Client: The target is a thioredoxin family protein from the Terrabacteria group: MRTPDIELLWWAGCPSTDRAQAELEQALGDVGLSNARVRRTEIDTDDEASSRGFLGSPTILVDGVDVASPSPEGDVGLSCRVYRRRDGRISPTPDPDDMREALQRAARAREEDGR

The starting minibinder, our first working design, is: GITIRIYEQTDSPKIVLVLEVDDERGTATLRIYRRDPFRGYRLLRELVYPKETEFDFDNDFLQIN

Folding the sequences together gives this model.
Amino acid sequence: MRTPDIELLWWAGCPSTDRAQAELEQALGDVGLSNARVRRTEIDTDDEASSRGFLGSPTILVDGVDVASPSPEGDVGLSCRVYRRRDGRISPTPDPDDMREALQRAARAREEDGR
Amino acid sequence: GITIRIYEQTDSPKIVLVLEVDDERGTATLRIYRRDPFRGYRLLRELVYPKETEFDFDNDFLQIN
């Protein structure tokens, strides 16, 4: 199976984890990866946040790489993450095109490795 | 003028958002607070945007003012 490793990092203090999961699943369908699984990883202590470089809830990693560019103002910690979408809107979840492009890049990289 | 909107989480009100729109400066400042059981609210983040910025937190938060 050549699906990317997809991880959704979340903190219970912030909402939007289910929204992020649903939007990520839509992005997976859009790029033909509907069979990929999303692993939810709770970040629950300051030590866990520091260890993972957690920029706030929710965070989406594809093969360990954040789908969104970190903001220069982003702080590691147990907090809510704020994303600037490509159309300029401020959202609790990443831009869908950022998610789709990260997934496509990861899938392409795995195909090249399998050659 | 200055418009202030205050939002609370609908399920678990640990997070409060305060959005301050300042027409004269042309800014929308989003402040994210956590409820501190002993001290009221602790500021976690302050982010400044152009005043025309759209925010789509409505499903997760309820405006209370």
């Amino acid at each position: 199976m050549r699906t990317p490793d997809i991880e959704l990092l979340w903190w219970a203090g912030c909402p939007s984890t289910d929204r992020a999961q649903a939007e990520l699943e839509q992005a997976l369908g859009d790029v033909g990866l509907s069979n990929a699984r999303v692993r939810r990883t709770e970040i629950d202590t300051d030590d866990e946040a520091s260890s993972r470089g957690f920029l706030g809830s929710p965070t989406i990693l594809v093969d360990g790489v954040d789908v969104a560019s970190p903001s220069p103002e982003g702080d590691v910690g147990l907090s809510c993450r704020v994303y600037r979408r490509r159309d300029g809107r401020i959202s609790p979840t990443p831009d869908p095109d950022d998610m789709r492009e990260a997934l496509q890049r990861a899938a392409r990289a795995r195909e090249e490795d399998g050659r | 003028g200055i418009t202030i909107r205050i939002y609370e989480q609908t399920d678990s009100p640990k997070i409060v958002l305060v959005l301050e729109v300042d027409d004269e400066r042309g800014t929308a400042t989003l402040r994210i607070y956590r409820r501190d059981p002993f001290r009221g609210y602790r500021l976690l983040r302050e982010l400044v945007y152009p005043k025309e910025t759209e925010f789509d937190f409505d499903n997760d938060f309820l405006q209370i003012n």

What does the site look like?

Consultant: Every structure and outcome here is a computational prediction, with no assay behind it. The target offers nonpolar surface around Trp11, Pro15, Cys80, Val82 and Ile90, plus positive charge at Arg19 and Arg89. Binder Asp56 forms salt bridges with both arginines, and its loop hydrogen-bonds to the target's Ile90 backbone.

Client: What's the likely effect of p.Glu54Tyr/p.Asp56Tyr/p.Asp60Phe?

Consultant: Likely a large loss in binding, with no reliable pose. Aromatics replace three acids that meet target Arg19, Arg89 and Ser16, so lost charge pairing may contribute.

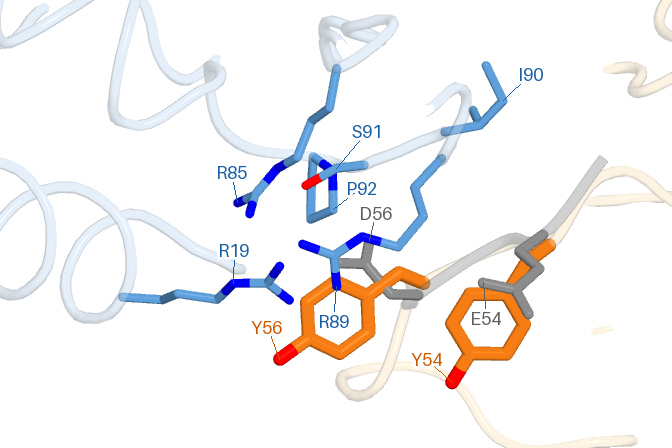
Binder p.Asp56Tyr/p.Glu54Tyr near target Arg19, Arg89 and Ile90, with old side chains gray, new ones orange and target residues blue. Here and below, any dashes link polar atoms that lie close in one sampled model; the text follows the consensus of the predictions, so the two can differ.

Client: Describe the affinity change from p.Arg45Glu/p.Phe55Met.

Consultant: Predicted affinity falls sharply, and placement is uncertain. Binder Arg45 hydrogen-bonds to the backbone of target Leu55 and Asp75, a donor role glutamate cannot fill; packing on target Ile90 may also suffer.

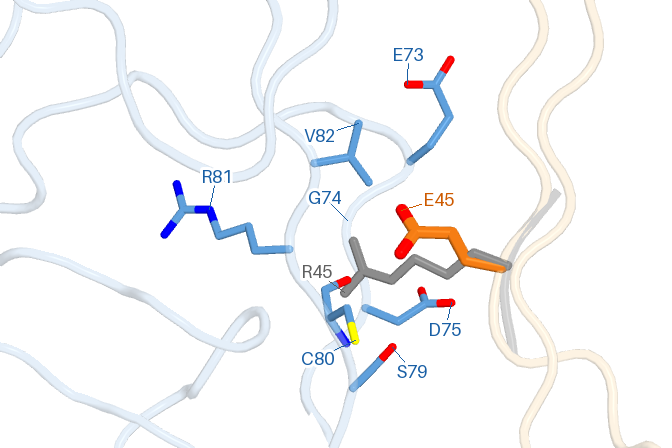
Binder p.Arg45Glu overlaid on the earlier pose, near target Asp75.

Client: Does p.Asp56Glu/p.Phe61Ser reduce the binder's hold?

Consultant: Yes, the predicted hold is much reduced, without a dependable pose. The charge survives, so glutamate's extra length, or losing the ring against target Pro15, may be responsible.

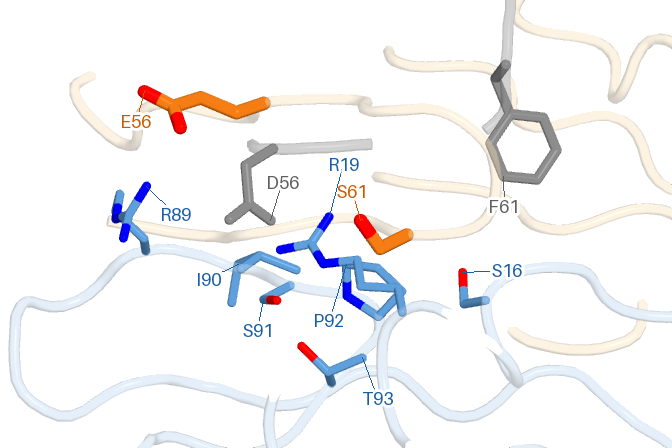
Binder p.Asp56Glu/p.Phe61Ser overlaid on the earlier pose, near target Ser16 and Arg19.

Client: Rate p.Arg45Glu/p.Phe55Val/p.Phe57Arg.

Consultant: Very harmful, most likely, and no clear pose emerges. Besides replacing binder Arg45, this puts charge where binder Phe57 nestles among target Val82, Ile90 and Pro92, probably a poor match.

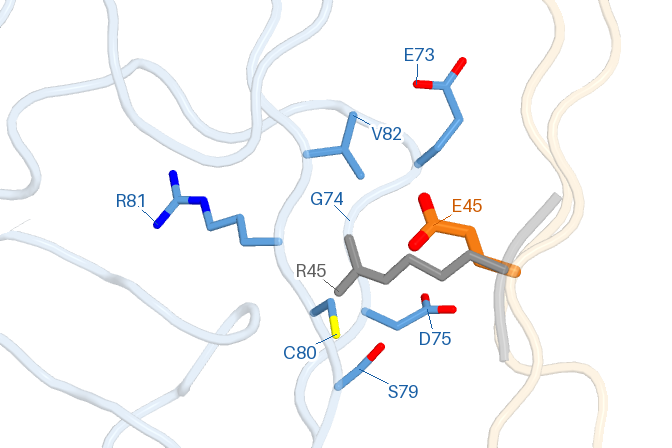
Binder p.Arg45Glu overlaid on the earlier pose, near target Asp75 and Ser79.

Client: Characterise the effect of p.Ile15Tyr/p.Tyr49Leu.

Consultant: Unfavourable: predicted binding suffers. Binder Ile15 fits against target Gly13, Cys14 and Cys80, where tyrosine may be too bulky, though no trustworthy pose confirms this.

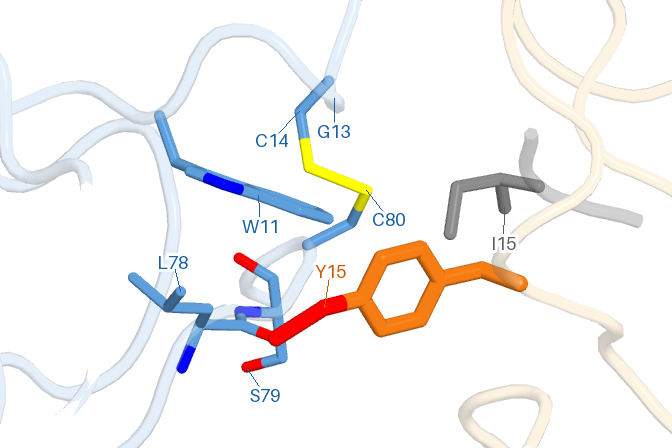
Binder p.Ile15Tyr near target Gly13, Cys14 and Cys80.

Client: What's the likely effect of p.Ile15Tyr/p.Thr53Lys/p.Glu54Val?

Consultant: Likely a large loss, with the pose unresolved. Tyrosine may crowd again, while the binder's loop becomes more positive beside target Arg89.

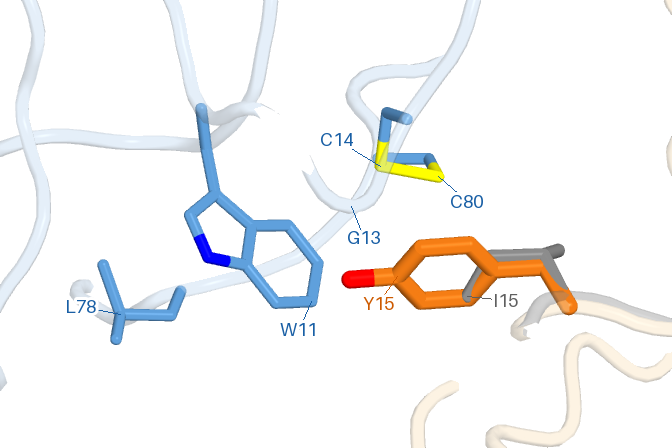
Binder p.Ile15Tyr overlaid on the earlier pose, near target Trp11 and Cys80.

Client: Describe the affinity change from p.Arg45Tyr/p.Tyr49Phe/p.Asp56Lys.

Consultant: Predicted affinity falls steeply. The new contacts are uncertain, but lysine plausibly repels target Arg19 and Arg89, and tyrosine may not reproduce binder Arg45's hydrogen bonds.

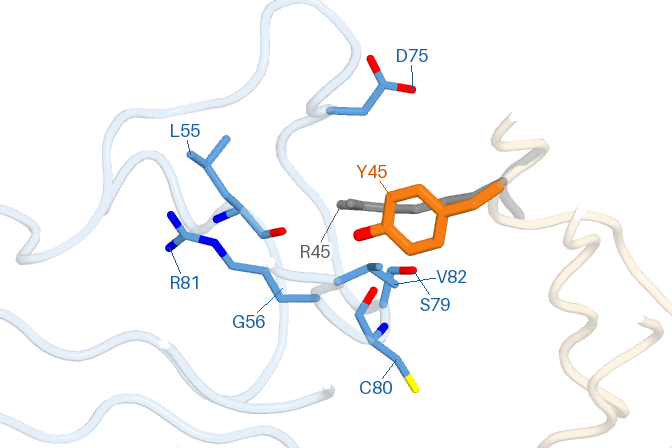
Binder p.Arg45Tyr overlaid on the earlier pose, near target Leu55 and Asp75.

Client: Does p.Ile15Ser/p.Phe57Glu/p.Asp60Ser/p.Phe61Tyr reduce the hold?

Consultant: Yes, the modelled hold is reduced. Binder residues 57 and 60 disengage, and residue 15 trades target Gly13, Cys14 and Cys80 for Trp11. Binder Tyr61 still meets target Pro15, but the salt bridge to target Arg89 goes.

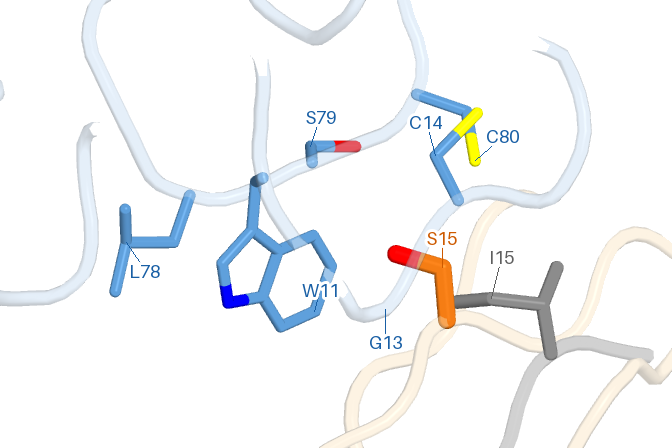
Binder p.Ile15Ser near target Trp11, Cys14 and Cys80.

Client: Rate p.Tyr49Phe/p.Asp56Thr.

Consultant: Very harmful, most likely, leaving no credible pose. Phenylalanine keeps the ring that meets target Ile90, whereas threonine cannot form salt bridges, making it the likelier cause.

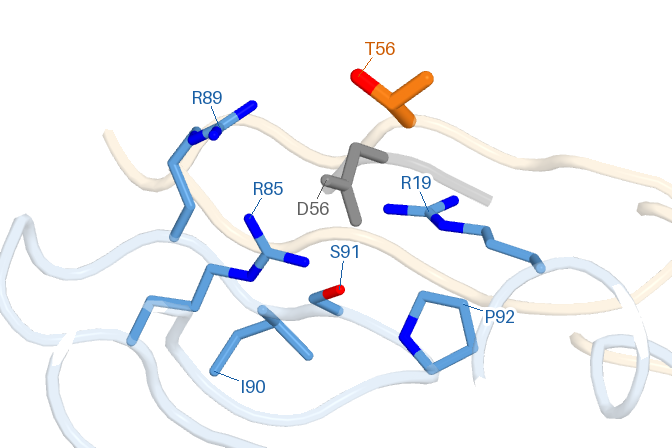
Binder p.Asp56Thr overlaid on the earlier pose, near target Arg19 and Arg89.

Client: Characterise p.Ile15Leu/p.Phe55Ile/p.Asp56Tyr.

Consultant: Strongly unfavourable: computed binding suffers, and placement is unclear. Two mutations stay hydrophobic, so suspicion falls on the bulky, neutral tyrosine beside the target's arginines.

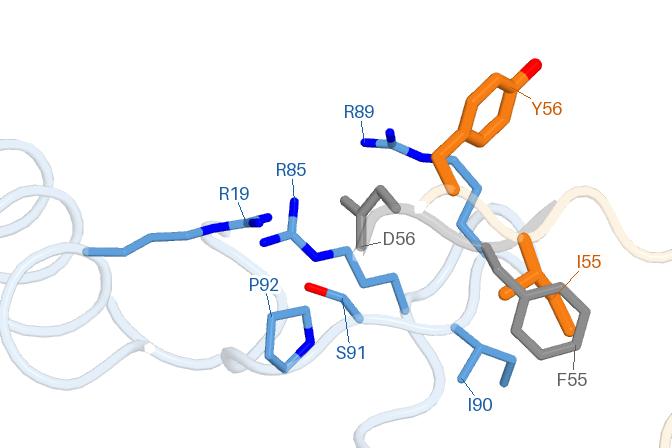
Binder p.Asp56Tyr/p.Phe55Ile overlaid on the earlier pose, near target Arg89 and Ile90.

Client: What's the likely effect of p.Lys14Asn/p.Arg45Ser/p.Phe55Asn/p.Phe57Val?

Consultant: Likely a large loss, with no settled pose. Two rings that cover target Ile90 disappear, and serine is probably too short to reach the target's backbone.

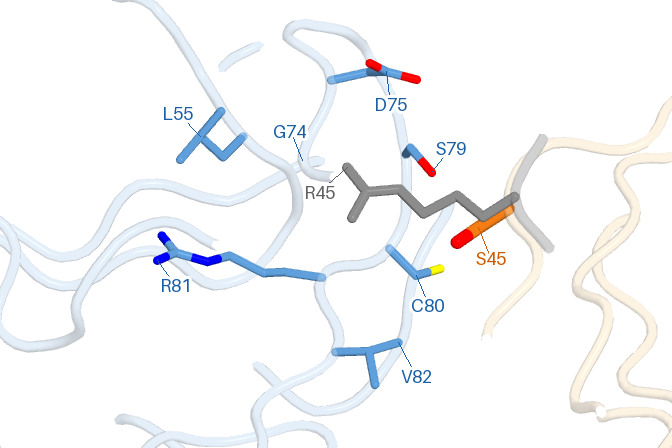
Binder p.Arg45Ser overlaid on the earlier pose, near target Leu55 and Asp75.

Client: Describe the affinity change from p.Tyr49Leu/p.Glu54Ser/p.Phe57Trp.

Consultant: Predicted affinity falls. Binder Trp57 only grazes target Arg19 and Ile90, suggesting it cannot fit phenylalanine's niche. Binder Leu49 and Ser54 still engage target Ile90, but the serine loses packing on target Arg89.

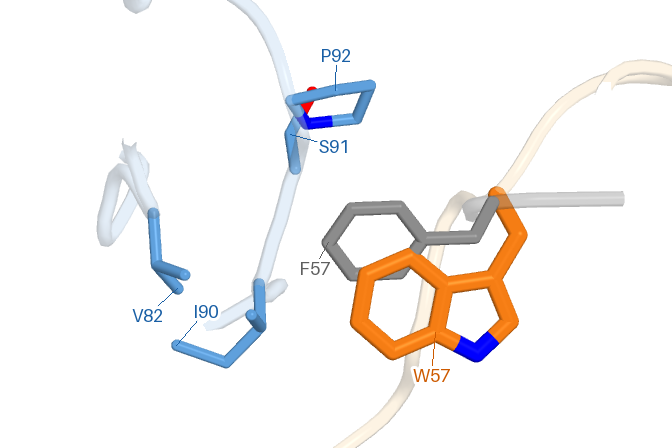
Binder p.Phe57Trp near target Val82, Ile90 and Pro92.

Client: Does p.Gln9Met/p.Glu54Tyr/p.Asp56Gly reduce the hold?

Consultant: No, the predicted hold is about the same, so the working design stays. The pose shifts: binder Gly56 lacks the salt bridges but bonds to the backbone of target Gly88 and Ile90, binder Tyr54 reaches target Arg84, and binder Met9 adds target Pro92. These gains may offset the losses.

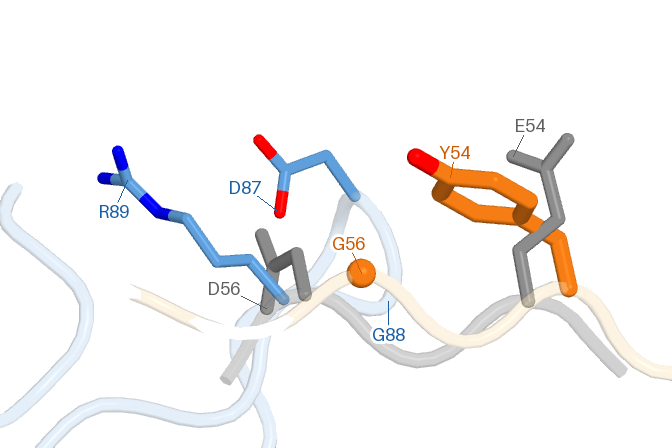
Binder p.Asp56Gly/p.Glu54Tyr near target Gly88 and Arg89, with the old binder overlaid on the new pose.

Client: Rate p.Ile2Arg/p.Ile15Val/p.Tyr49Phe.

Consultant: Neutral, most likely, and not carried forward. Binder Arg2 makes no lasting contact, Val15 retains only the target's Cys80, and binder Phe49 still covers target Ile90, suggesting the hydroxyl is dispensable.

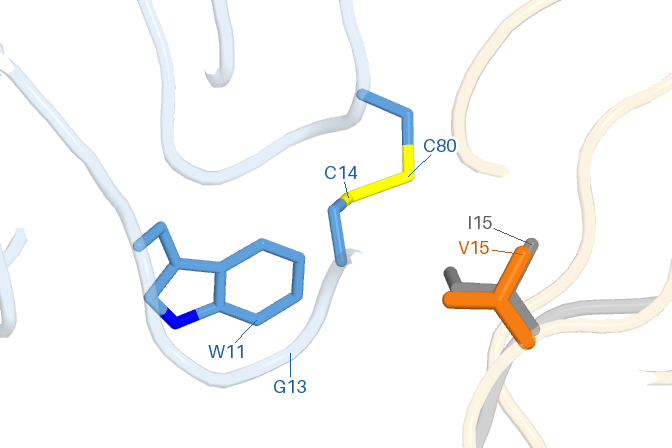
Binder p.Ile15Val near target Cys14 and Cys80.

Client: Characterise p.Ser12Phe/p.Leu47Phe/p.Ile64Val.

Consultant: Favourable: predicted binding improves, and this becomes the working design. Binder Phe47 may cover target Val82 more fully than leucine, and binder Ile15 gains target Trp11. Neither other mutated residue makes steady contact, though credit cannot be separated.

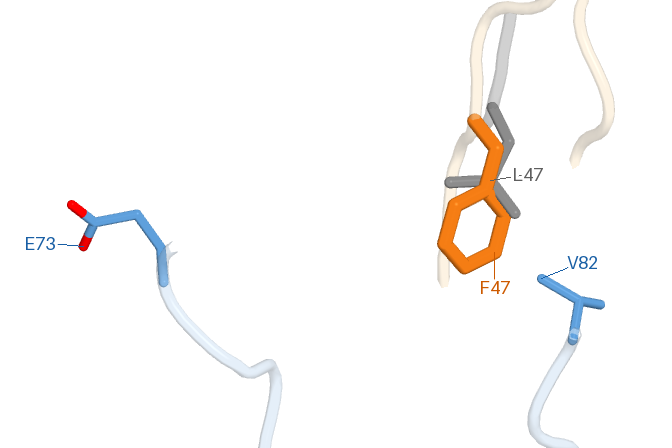
Binder p.Leu47Phe near target Glu73 and Val82.

Client: What's the likely effect of p.Leu30Phe/p.Tyr49Thr?

Consultant: Likely a loss against the new working design. Binder residue 49 trades packing on target Ile90 for a hydrogen bond to Arg84, perhaps a poor exchange. Binder residues 30 and 57 both lose touch with target Val82.

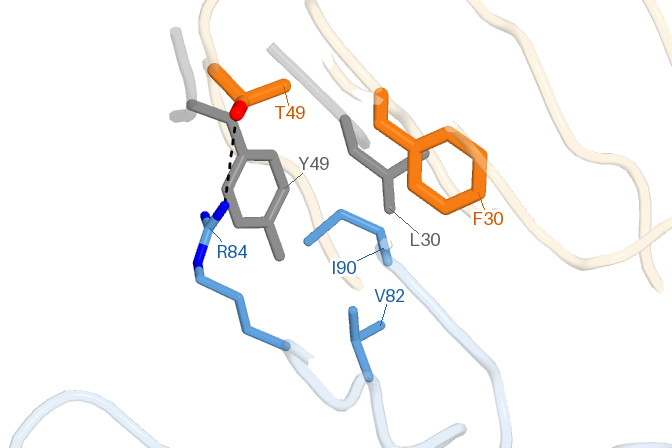
Binder p.Tyr49Thr/p.Leu30Phe near target Val82, Arg84 and Ile90.

Client: Describe the affinity change from p.Gln9Asn/p.Thr10Pro.

Consultant: Predicted affinity rises greatly, and both mutations are kept. Binder Asn9 now only brushes target Pro15, and binder Pro10 makes no steady contact, but nearby Phe12 settles onto target Gly13, Cys14 and Pro15. Proline restricts the backbone, so the pair may shape the loop to present that ring.

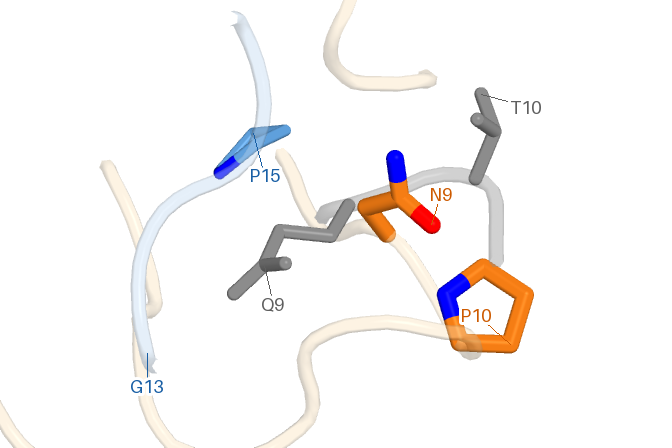
Binder p.Gln9Asn/p.Thr10Pro near target Gly13 and Pro15.

Client: Does p.Asp11Ala/p.Ile15Val/p.Phe55Tyr/p.Asp58Gly reduce the hold?

Consultant: No, the predicted hold becomes firmer, and all four are kept. Binder Val15 preserves contact with target Trp11 and Cys80, as binder Tyr55 does with target Ile90. Binder Leu30 gains target Val82, while binder Phe57 loses target Val82 and Pro92. These contacts don't clearly explain the improvement.

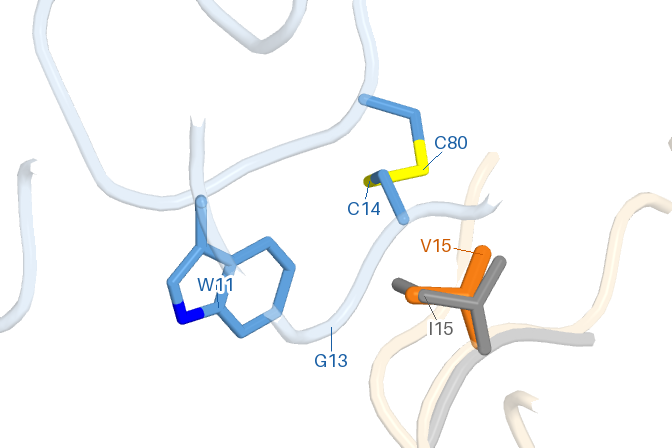
Binder p.Ile15Val near target Trp11 and Cys80.

Client: Which design is best overall?

Consultant: That last one, predicted to bind far better than the start: GITIRIYENPAFPKVVLVLEVDDERGTATLRIYRRDPFRGYRLLREFVYPKETEYDFGNDFLQVN

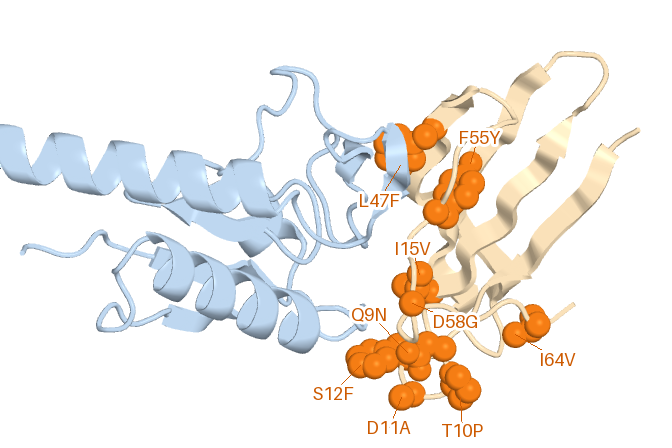
The final complex, with target pale blue, binder pale orange and side chains differing from the start as orange spheres.

Client: What does this target want from a binder?

Consultant: The predictions favour nonpolar cover on two patches. Binder Phe12, a compact valine or isoleucine at 15, and Phe61 cover the target's Trp11-to-Pro15 loop and Cys80, apparently helped by binder Asn9 and Pro10. Binder Leu30 and aromatics at 47, 49 and 55 cover target Val82 and Ile90.

They also favour aspartates at binder 56 and 60, facing target Arg19, Arg89 and Ser16, binder Arg45 bonding to the target's Asp75 backbone, and backbone pairing with target Ile90.

In the binder, they discourage replacing Arg45, tyrosine at 15, and losing the ring at 49. Phe57 seems worth keeping even though its contacts fade. Replacing Asp56 is tolerated only in the glycine design with a shifted pose. Since every design combines mutations, these single-position preferences remain inferences.